Changing a nanobody against an archaeal nucleotidyltransferase domain

We began with a nanobody modelled across a helical face and a neighbouring strand of its target, an archaeal polymerase beta nucleotidyltransferase domain-containing protein. The structures and binding outcomes here were all predictions, with no experiments behind them.

The target sequence: MTDAFDADIDKVTGRIRDEIPGIVSVYLFGSIAKGTYDENSDYDIAVIVNELPEDDIGKISNIRYSLLDQLKRPLDIVILALSDLEHPSPLLYEIYHSRKLIYGQDILTTFKNVIADMKPVTVDGATVGYYVGY

The starting nanobody: QVQLQESGGGLVQAGGSLRLSCAASGTISIIAYMGWYRQAPGKEREFVAAIFSSGRIKYADSVKGRFTISRDNAKNTVYLQMNSLKPEDTAVYYCAVDTREANTRIYRQYWGQGTQVTVSS

The two are predicted to dock like this:
């Protein structure tokens, strides 16, 4: 992760911490976290919370306002509660395998077994779906 | 996925008016925020106006009293009424829309391709 990304990530994390209550973890994930990014890649941020906040739409809007014209790339945010981590999903699989911990504890390590039976379906090196084994 | 179609730009004399429109279309999404930004040649993109799903509105100081943002929820369309236009309002105007995916709480930001506004002195 370059110094330019570090500065933007610090700004984003600070505003998330100011706005969102009950944060357990903040992760960077996706192409920037994996180092497979290009000029069109967004910041992908996962915020893990104890409970989903009331008025999450308003809170995300406030974060975006405070960051107007301050980031070099678009910002995508996902908010997950601890209860969301108890069930396998393509999103959880992606976050788990590409994550870099930015703030808080690495809570996803305690949910490794949730995604353990998921198997990606790939075509030409790209994941197009998931199979849950039997 | 959301697609944005901007319209209403053009050439106008100083003191004139223009109305920009941005229609959002796509699959299942909740639109949390719709806004306008602009970028003049050689300058950084700057915030112009936004309307939240709550109905709250914010304007940049440079356009307050001259520009009015509004929204038609049935059409997922945001409008920017620009009155008393000045040469310094000349820029490409971009629509930006924040959506929330209902099932995953993913908040994505989409941008239009821009519409040129030119204000002659």
């Amino acid at each position: 992760m370059t110094d330019a990304f570090d500065a933007d990530i610090d700004k984003v994390t600070g505003r998330i911490r100011d706005e969102i209550p009950g944060i357990v973890s903040v992760y960077l994930f996706g192409s920037i976290a994996k180092g497979t990014y290009d000029e069109n890649s967004d910041y992908d941020i996962a915020v893990i919370v104890n409970e989903l906040p009331e008025d999450d739409i308003g809170k995300i809007s406030n974060i975006r306002y405070s960051l107007l014209d301050q980031l070099k790339r678009p910002l995508d945010i996902v908010i997950l509660a601890l209860s969301d981590l108890e069930h396998p999903s393509p999103l959880l699989y992606e976050i788990y395998h590409s994550r870099k911990l930015i703030y808080g504890q690495d809570i996803l390590t305690t949910f490794k077994n949730v995604i353990a039976d998921m198997k990606p379906v790939t075509v030409d090196g790209a994941t197009v779906g998931y199979y849950v084994g039997y | 996925q959301v697609q944005l179609q901007e319209s209403g730009g053009g050439l106008v004399q100083a003191g004139g008016s223009l109305r920009l429109s941005c229609a959002a279309s796509g699959t299942i999404s909740i639109i949390a925020y719709m806004g306008w930004y602009r970028q003049a040649p050689g300058k950084e993109r700057e915030f112009v106006a936004a309307i939240f799903s709550s109905g709250r509105i914010k304007y940049a100081d440079s356009v307050k009293g001259r520009f009015t943002i509004s929204r038609d929820n049935a059409k997922n369309t945001v409008y920017l009424q620009m009155n008393s236009l000045k040469p310094e309002d000349t820029a490409v105007y971009y629509c930006a829309v924040d959506t929330r995916e209902a099932n995953t709480r993913i908040y994505r930001q989409y941008w239009g391709q821009g519409t040129q506004v030119t204000v002659s002195s």

Numbering ran sequentially along each chain, with no antibody scheme. The nanobody's CDR3 loop lay along the target's strand, where Arg105 and Tyr107 made backbone hydrogen bonds to target Ile79 and Ile77, and Ile106 rested against target Val78 and Leu91. It also formed salt bridges: Asp98 with target Arg64, Arg100 and Arg105 with target Asp56, and Arg108 with target Asp76. In CDR2, Phe52 and Lys58 met target Tyr65, while framework Phe47 covered target Leu68.

Each variant was built on the best design so far, the current lead, and compared with it.

When we changed arginine 105 to asparagine, in CDR3, predicted binding was poorer. The arginine had lain against target Leu52 and paired with target Asp56, which a short, neutral asparagine could hardly reproduce. The variant could not be placed reliably on the target, so that explanation remained an inference. We kept the starting design.

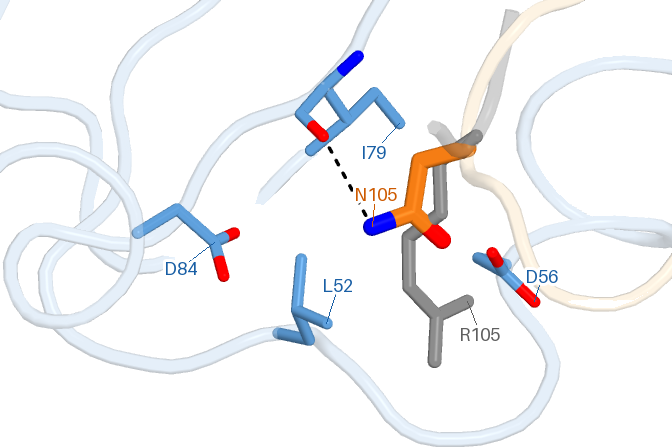
Arginine 105 to asparagine near target Leu52, Asp56 and Ile79, with the old side chain gray, the new one orange and target residues blue. In every panel, a dashed line is a polar contact in that particular model; some don't hold up in repeat predictions, and the text doesn't count them.

The computed verdict on serine 53 to arginine, in CDR2, was greatly improved binding. Both side chains only grazed target Ile57, so direct contact did not explain it. Elsewhere, the nanobody's Lys58 and Tyr107 gained hydrogen bonds to the backbone of target Tyr65 and Ile57, respectively, and its Gln109 reached target Arg64. The arginine may have acted indirectly, and this became the current lead.

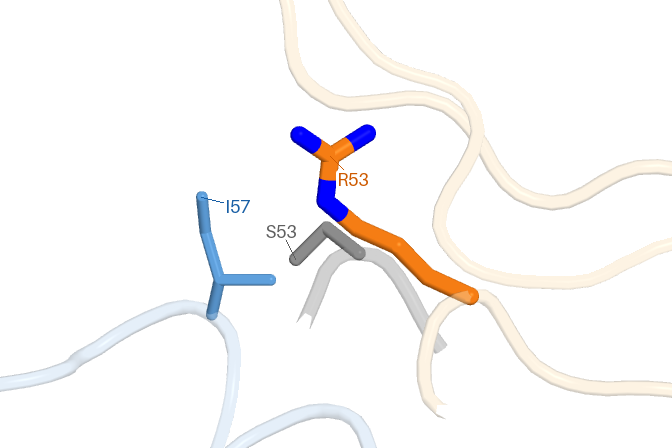
Serine 53 to arginine beside target Ile57.

The variant combining tyrosine 33 to asparagine in CDR1 with isoleucine 57 to threonine in CDR2 showed much poorer predicted binding. The tyrosine had rested against target Arg64 and Leu68, whereas the isoleucine had just brushed target Tyr65. Losing the ring looked the greater disturbance, but no dependable model of the complex emerged, and we dropped the pair.

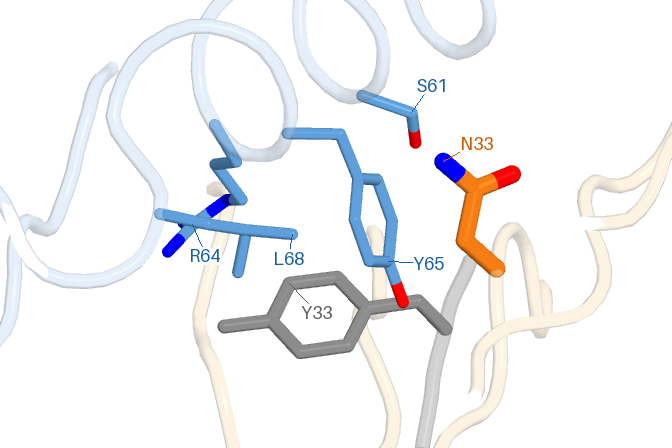
Tyrosine 33 to asparagine near target Ser61, Arg64, Tyr65 and Leu68.

Tyrosine 33 to asparagine alone was predicted to leave the nanobody far less able to bind. The asparagine hydrogen-bonded to target Ser61 but gave up the ring's contacts with Arg64 and Leu68. The nanobody's Tyr37, Phe52 and Arg56 also lost contacts, although Phe47 and Tyr107 gained some. In this setting, the polar bond apparently did not repay the lost packing, and the current lead stood.

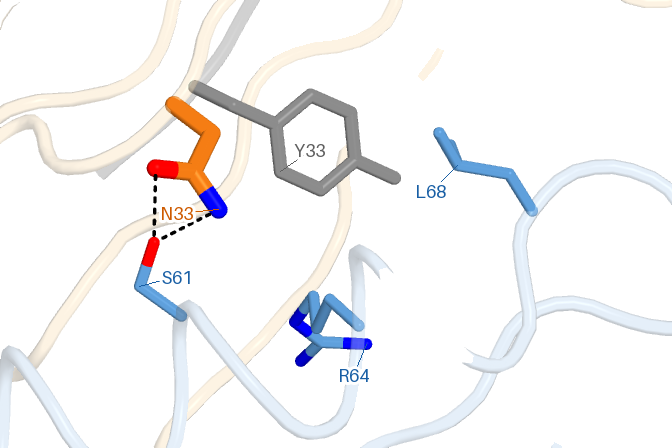
Tyrosine 33 to asparagine among target Ser61, Arg64 and Leu68.

With tyrosine 33 to isoleucine and, in CDR3, isoleucine 106 to leucine, binding was expected to be much poorer. Ile33 still reached target Arg64 but missed Leu68. Leu106 merely skimmed target Ile77 and Val78, where its predecessor had sat against Val78 and Leu91. Both sites stayed hydrophobic yet fitted less closely, so either could have been responsible. Neither change was kept.

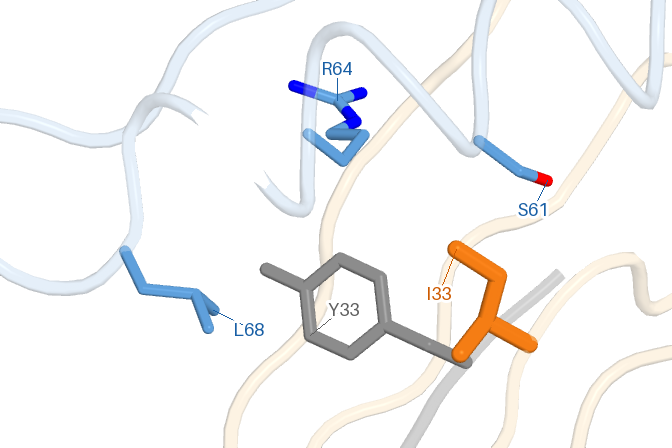
Tyrosine 33 to isoleucine near target Ser61, Arg64 and Leu68.

For serine 29 to phenylalanine, in CDR1, the predicted verdict was sharply reduced binding. The serine had made no lasting contact with the target, and the variant's placement was uncertain, so contacts offered no explanation. A bulky ring might have disturbed the loop's shape. Serine stayed.

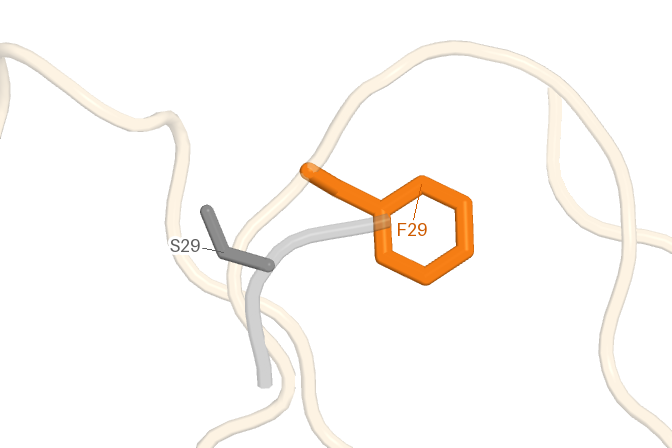
Serine 29 to phenylalanine, with no target residue close enough to draw.

The variant with alanine 32 to isoleucine in CDR1 and isoleucine 57 to threonine showed better computed binding. Alanine had scarcely reached target Ser61, and the larger isoleucine settled against it. Position 57 still only brushed target Tyr65, while the nanobody's Tyr107 and Gln109 lost some packing. Filling space beside the helix was a plausible reason, though the changes were not separated. Both entered the current lead.

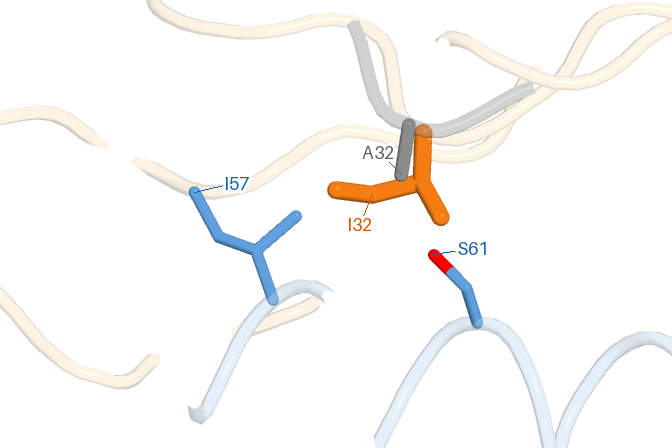
Alanine 32 to isoleucine beside target Ile57 and Ser61.

Alanine 102 to valine, in CDR3, was expected to leave the nanobody about as able to bind as before. Neither side chain engaged the target consistently, so the extra bulk probably had nothing to press against. The nanobody's Tyr107 traded a hydrogen bond with target Arg64 for one to the backbone of target Asp56. We retained alanine.

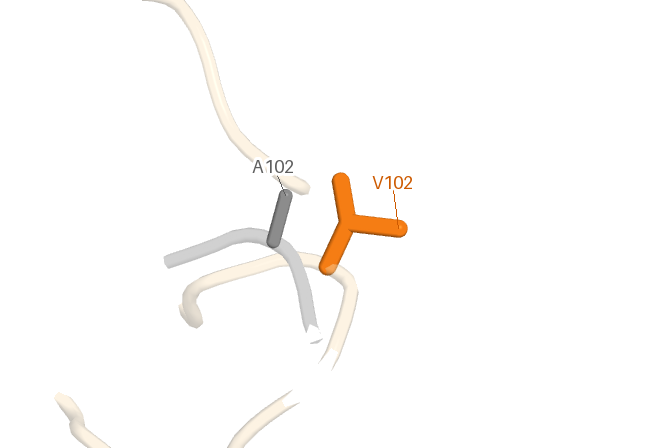
Alanine 102 to valine, with no target residue within drawing range.

If lysine 58 and arginine 105 were both changed to valine, binding was predicted to be far poorer. Lys58 had lain across target Tyr65 and Leu68, hydrogen-bonding to the former's backbone. Arg105 had touched target Leu52 and Ile79 and paired with Asp56. Valine offered neither their reach nor their charge, a likely cost, though no trustworthy complex was obtained. Both long side chains stayed.

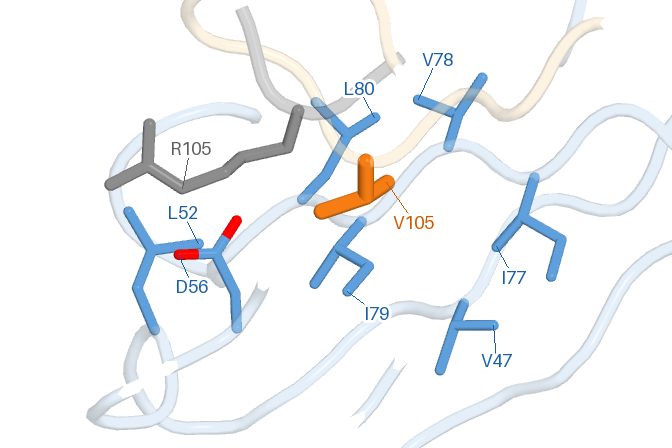
Arginine 105 to valine, laid onto the earlier design's pose, near target Leu52, Asp56 and Ile79.

The modelled verdict on tyrosine 33 to asparagine together with threonine 104 to serine, in CDR3, was improved binding. The contacts explained little of it. Asn33 only grazed target Arg64, position 104 had no persistent partner before or after, and the nanobody's Lys58 lost its hydrogen bond. Its Ile32, however, now reached target Ile60, and its Tyr107 reached target Ile79.

Asparagine 33 had fared badly earlier, but now Ile32, Thr57 and Ser104 accompanied it. Perhaps the larger neighbour at 32 made the ring dispensable, although no variant isolated that effect. The pair joined the current lead.

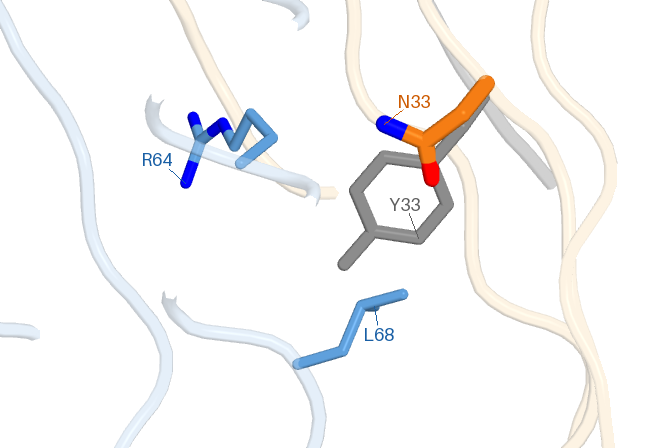
Tyrosine 33 to asparagine near target Arg64 and Leu68.

The isoleucine 106 to leucine variant, with no other change, showed far poorer predicted binding. Leucine kept contact with target Val78 but lost Leu91, and the nanobody's Ile32 and Phe52 lost some of their hold on the helical face. The two side chains are isomers, so shape probably mattered: isoleucine branches nearer the backbone, which suits an extended strand. We kept it.

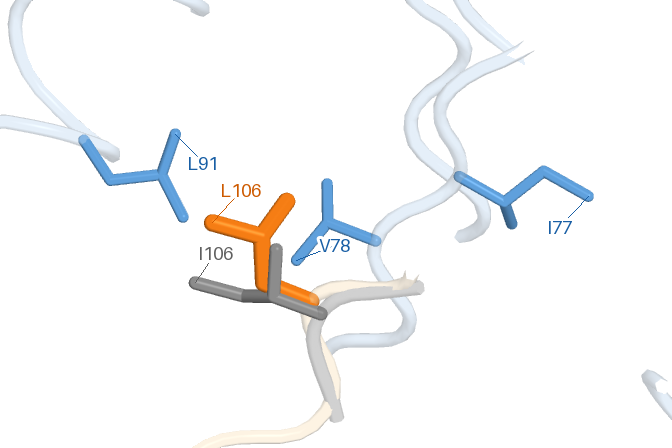
Isoleucine 106 to leucine beside target Ile77, Val78 and Leu91.

Lysine 58 to tryptophan, combined with isoleucine 106 to leucine, was predicted to leave the nanobody much less able to bind. A rigid ring replaced the flexible chain lying over target Tyr65 and Leu68, and the binding arrangement became uncertain. Leucine 106 had been costly alone, so we learned only that tryptophan did not rescue it. The current lead was unchanged.

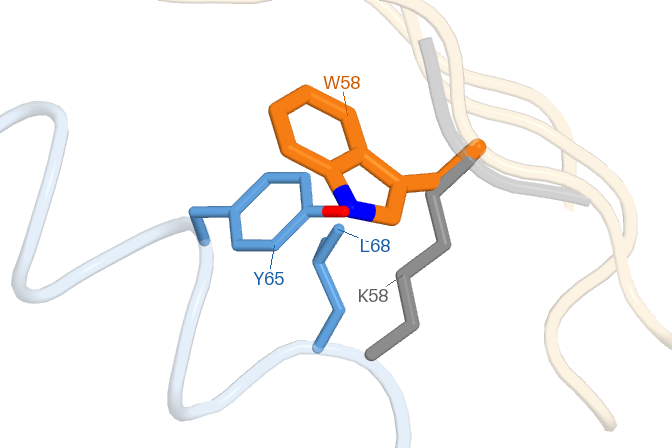
Lysine 58 to tryptophan, overlaid on the earlier design's pose, by target Tyr65 and Leu68.

When we changed arginine 56 to tyrosine in CDR2 and tyrosine 107 to isoleucine in CDR3, expected binding fell steeply. The arginine had hydrogen-bonded to target Asn62 and leaned on Tyr65. Tyr107 had contacted target Ile60, Ile77 and Ile79 and hydrogen-bonded to Asp56, a dual role that isoleucine, lacking ring and hydroxyl, seemed unable to fill. With no reliable placement, we could not apportion the loss, and kept neither change.

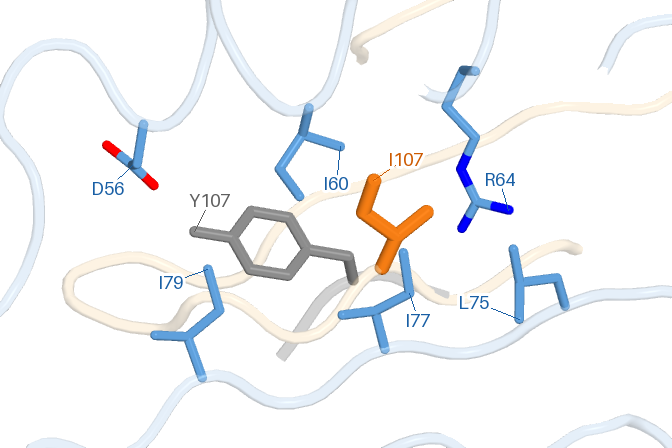
Tyrosine 107 to isoleucine, laid onto the earlier design's pose, among target Asp56, Ile60, Arg64, Ile77 and Ile79.

The predicted verdict on aspartate 98 to tyrosine with arginine 100 to lysine, both in CDR3, was greatly reduced binding. Tyrosine removed the charge that had paired with target Arg64. Lysine stayed positive but lacked the broad guanidinium group that had met target Asp56. Disrupted salt bridges were a reasonable guess, though the complex could not be modelled convincingly. We discarded both changes.

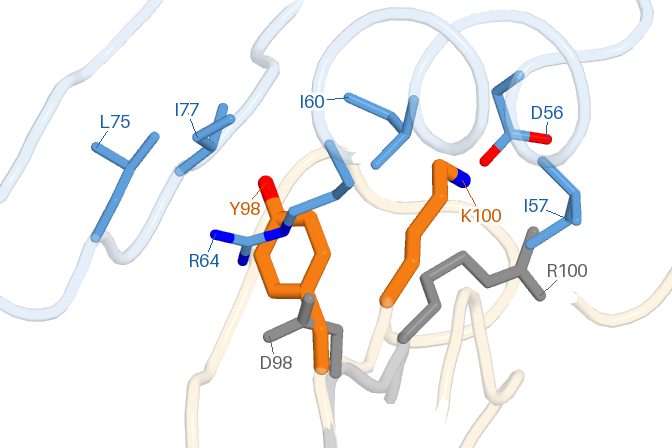
Aspartate 98 to tyrosine and arginine 100 to lysine, overlaid on the earlier design's pose, near target Asp56, Ile57 and Arg64.

The variant with phenylalanine 52 to threonine and arginine 53 to lysine, both in CDR2, showed essentially unchanged predicted binding. Phenylalanine had spanned target Ser61, Arg64, Tyr65 and Leu68, while threonine retained only Tyr65, and Lys53 lost the arginine's faint touch on target Ile57. The nanobody's Asn33 now rested against and hydrogen-bonded to target Ser61, possibly compensating. The current lead stayed.

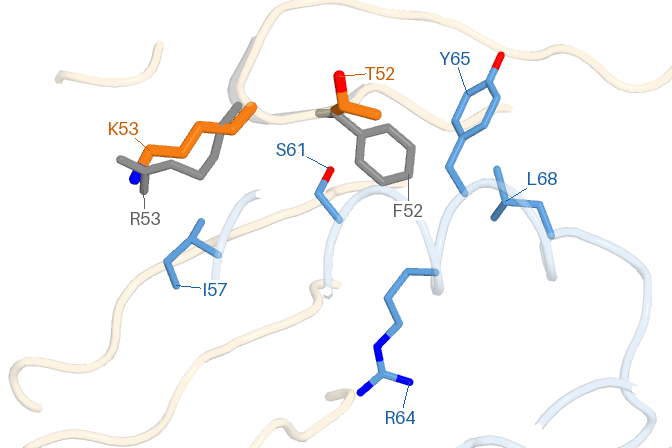
Phenylalanine 52 to threonine and arginine 53 to lysine near target Ile57, Ser61, Arg64, Tyr65 and Leu68.

The best design overall thus carried alanine 32 to isoleucine, tyrosine 33 to asparagine, serine 53 to arginine, isoleucine 57 to threonine and threonine 104 to serine. Its interface was confidently modelled, and it was predicted to bind far better than the start.

Its sequence: QVQLQESGGGLVQAGGSLRLSCAASGTISIIINMGWYRQAPGKEREFVAAIFRSGRTKYADSVKGRFTISRDNAKNTVYLQMNSLKPEDTAVYYCAVDTREANSRIYRQYWGQGTQVTVSS

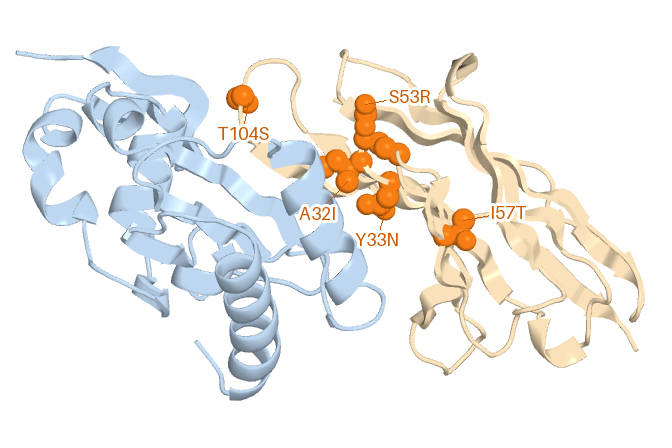
The final complex, with the target pale blue, the nanobody pale orange and side chains differing from the start as orange spheres.

So what did this target want? The predictions favored a CDR3 paired with its exposed strand, with a long, positive arginine at 105 for target Asp56 and isoleucine at 106 for target Val78 and Leu91. They also favored keeping the aromatic Tyr107 between helix and strand, and the charged Asp98 and Arg100 opposite target Arg64 and Asp56, although these were changed only in pairs.

Along the helical face, they favored hydrophobic Ile32 against target Ile60 and Ser61, accompanied by Thr57, with long Arg56 and Lys58 over target Tyr65. Arginine beat serine at 53 despite little contact, and threonine 52 with lysine 53 was tolerated. They argued against shortening Arg105, placing leucine at 106 or phenylalanine at 29, and removing Tyr33 without accompanying changes.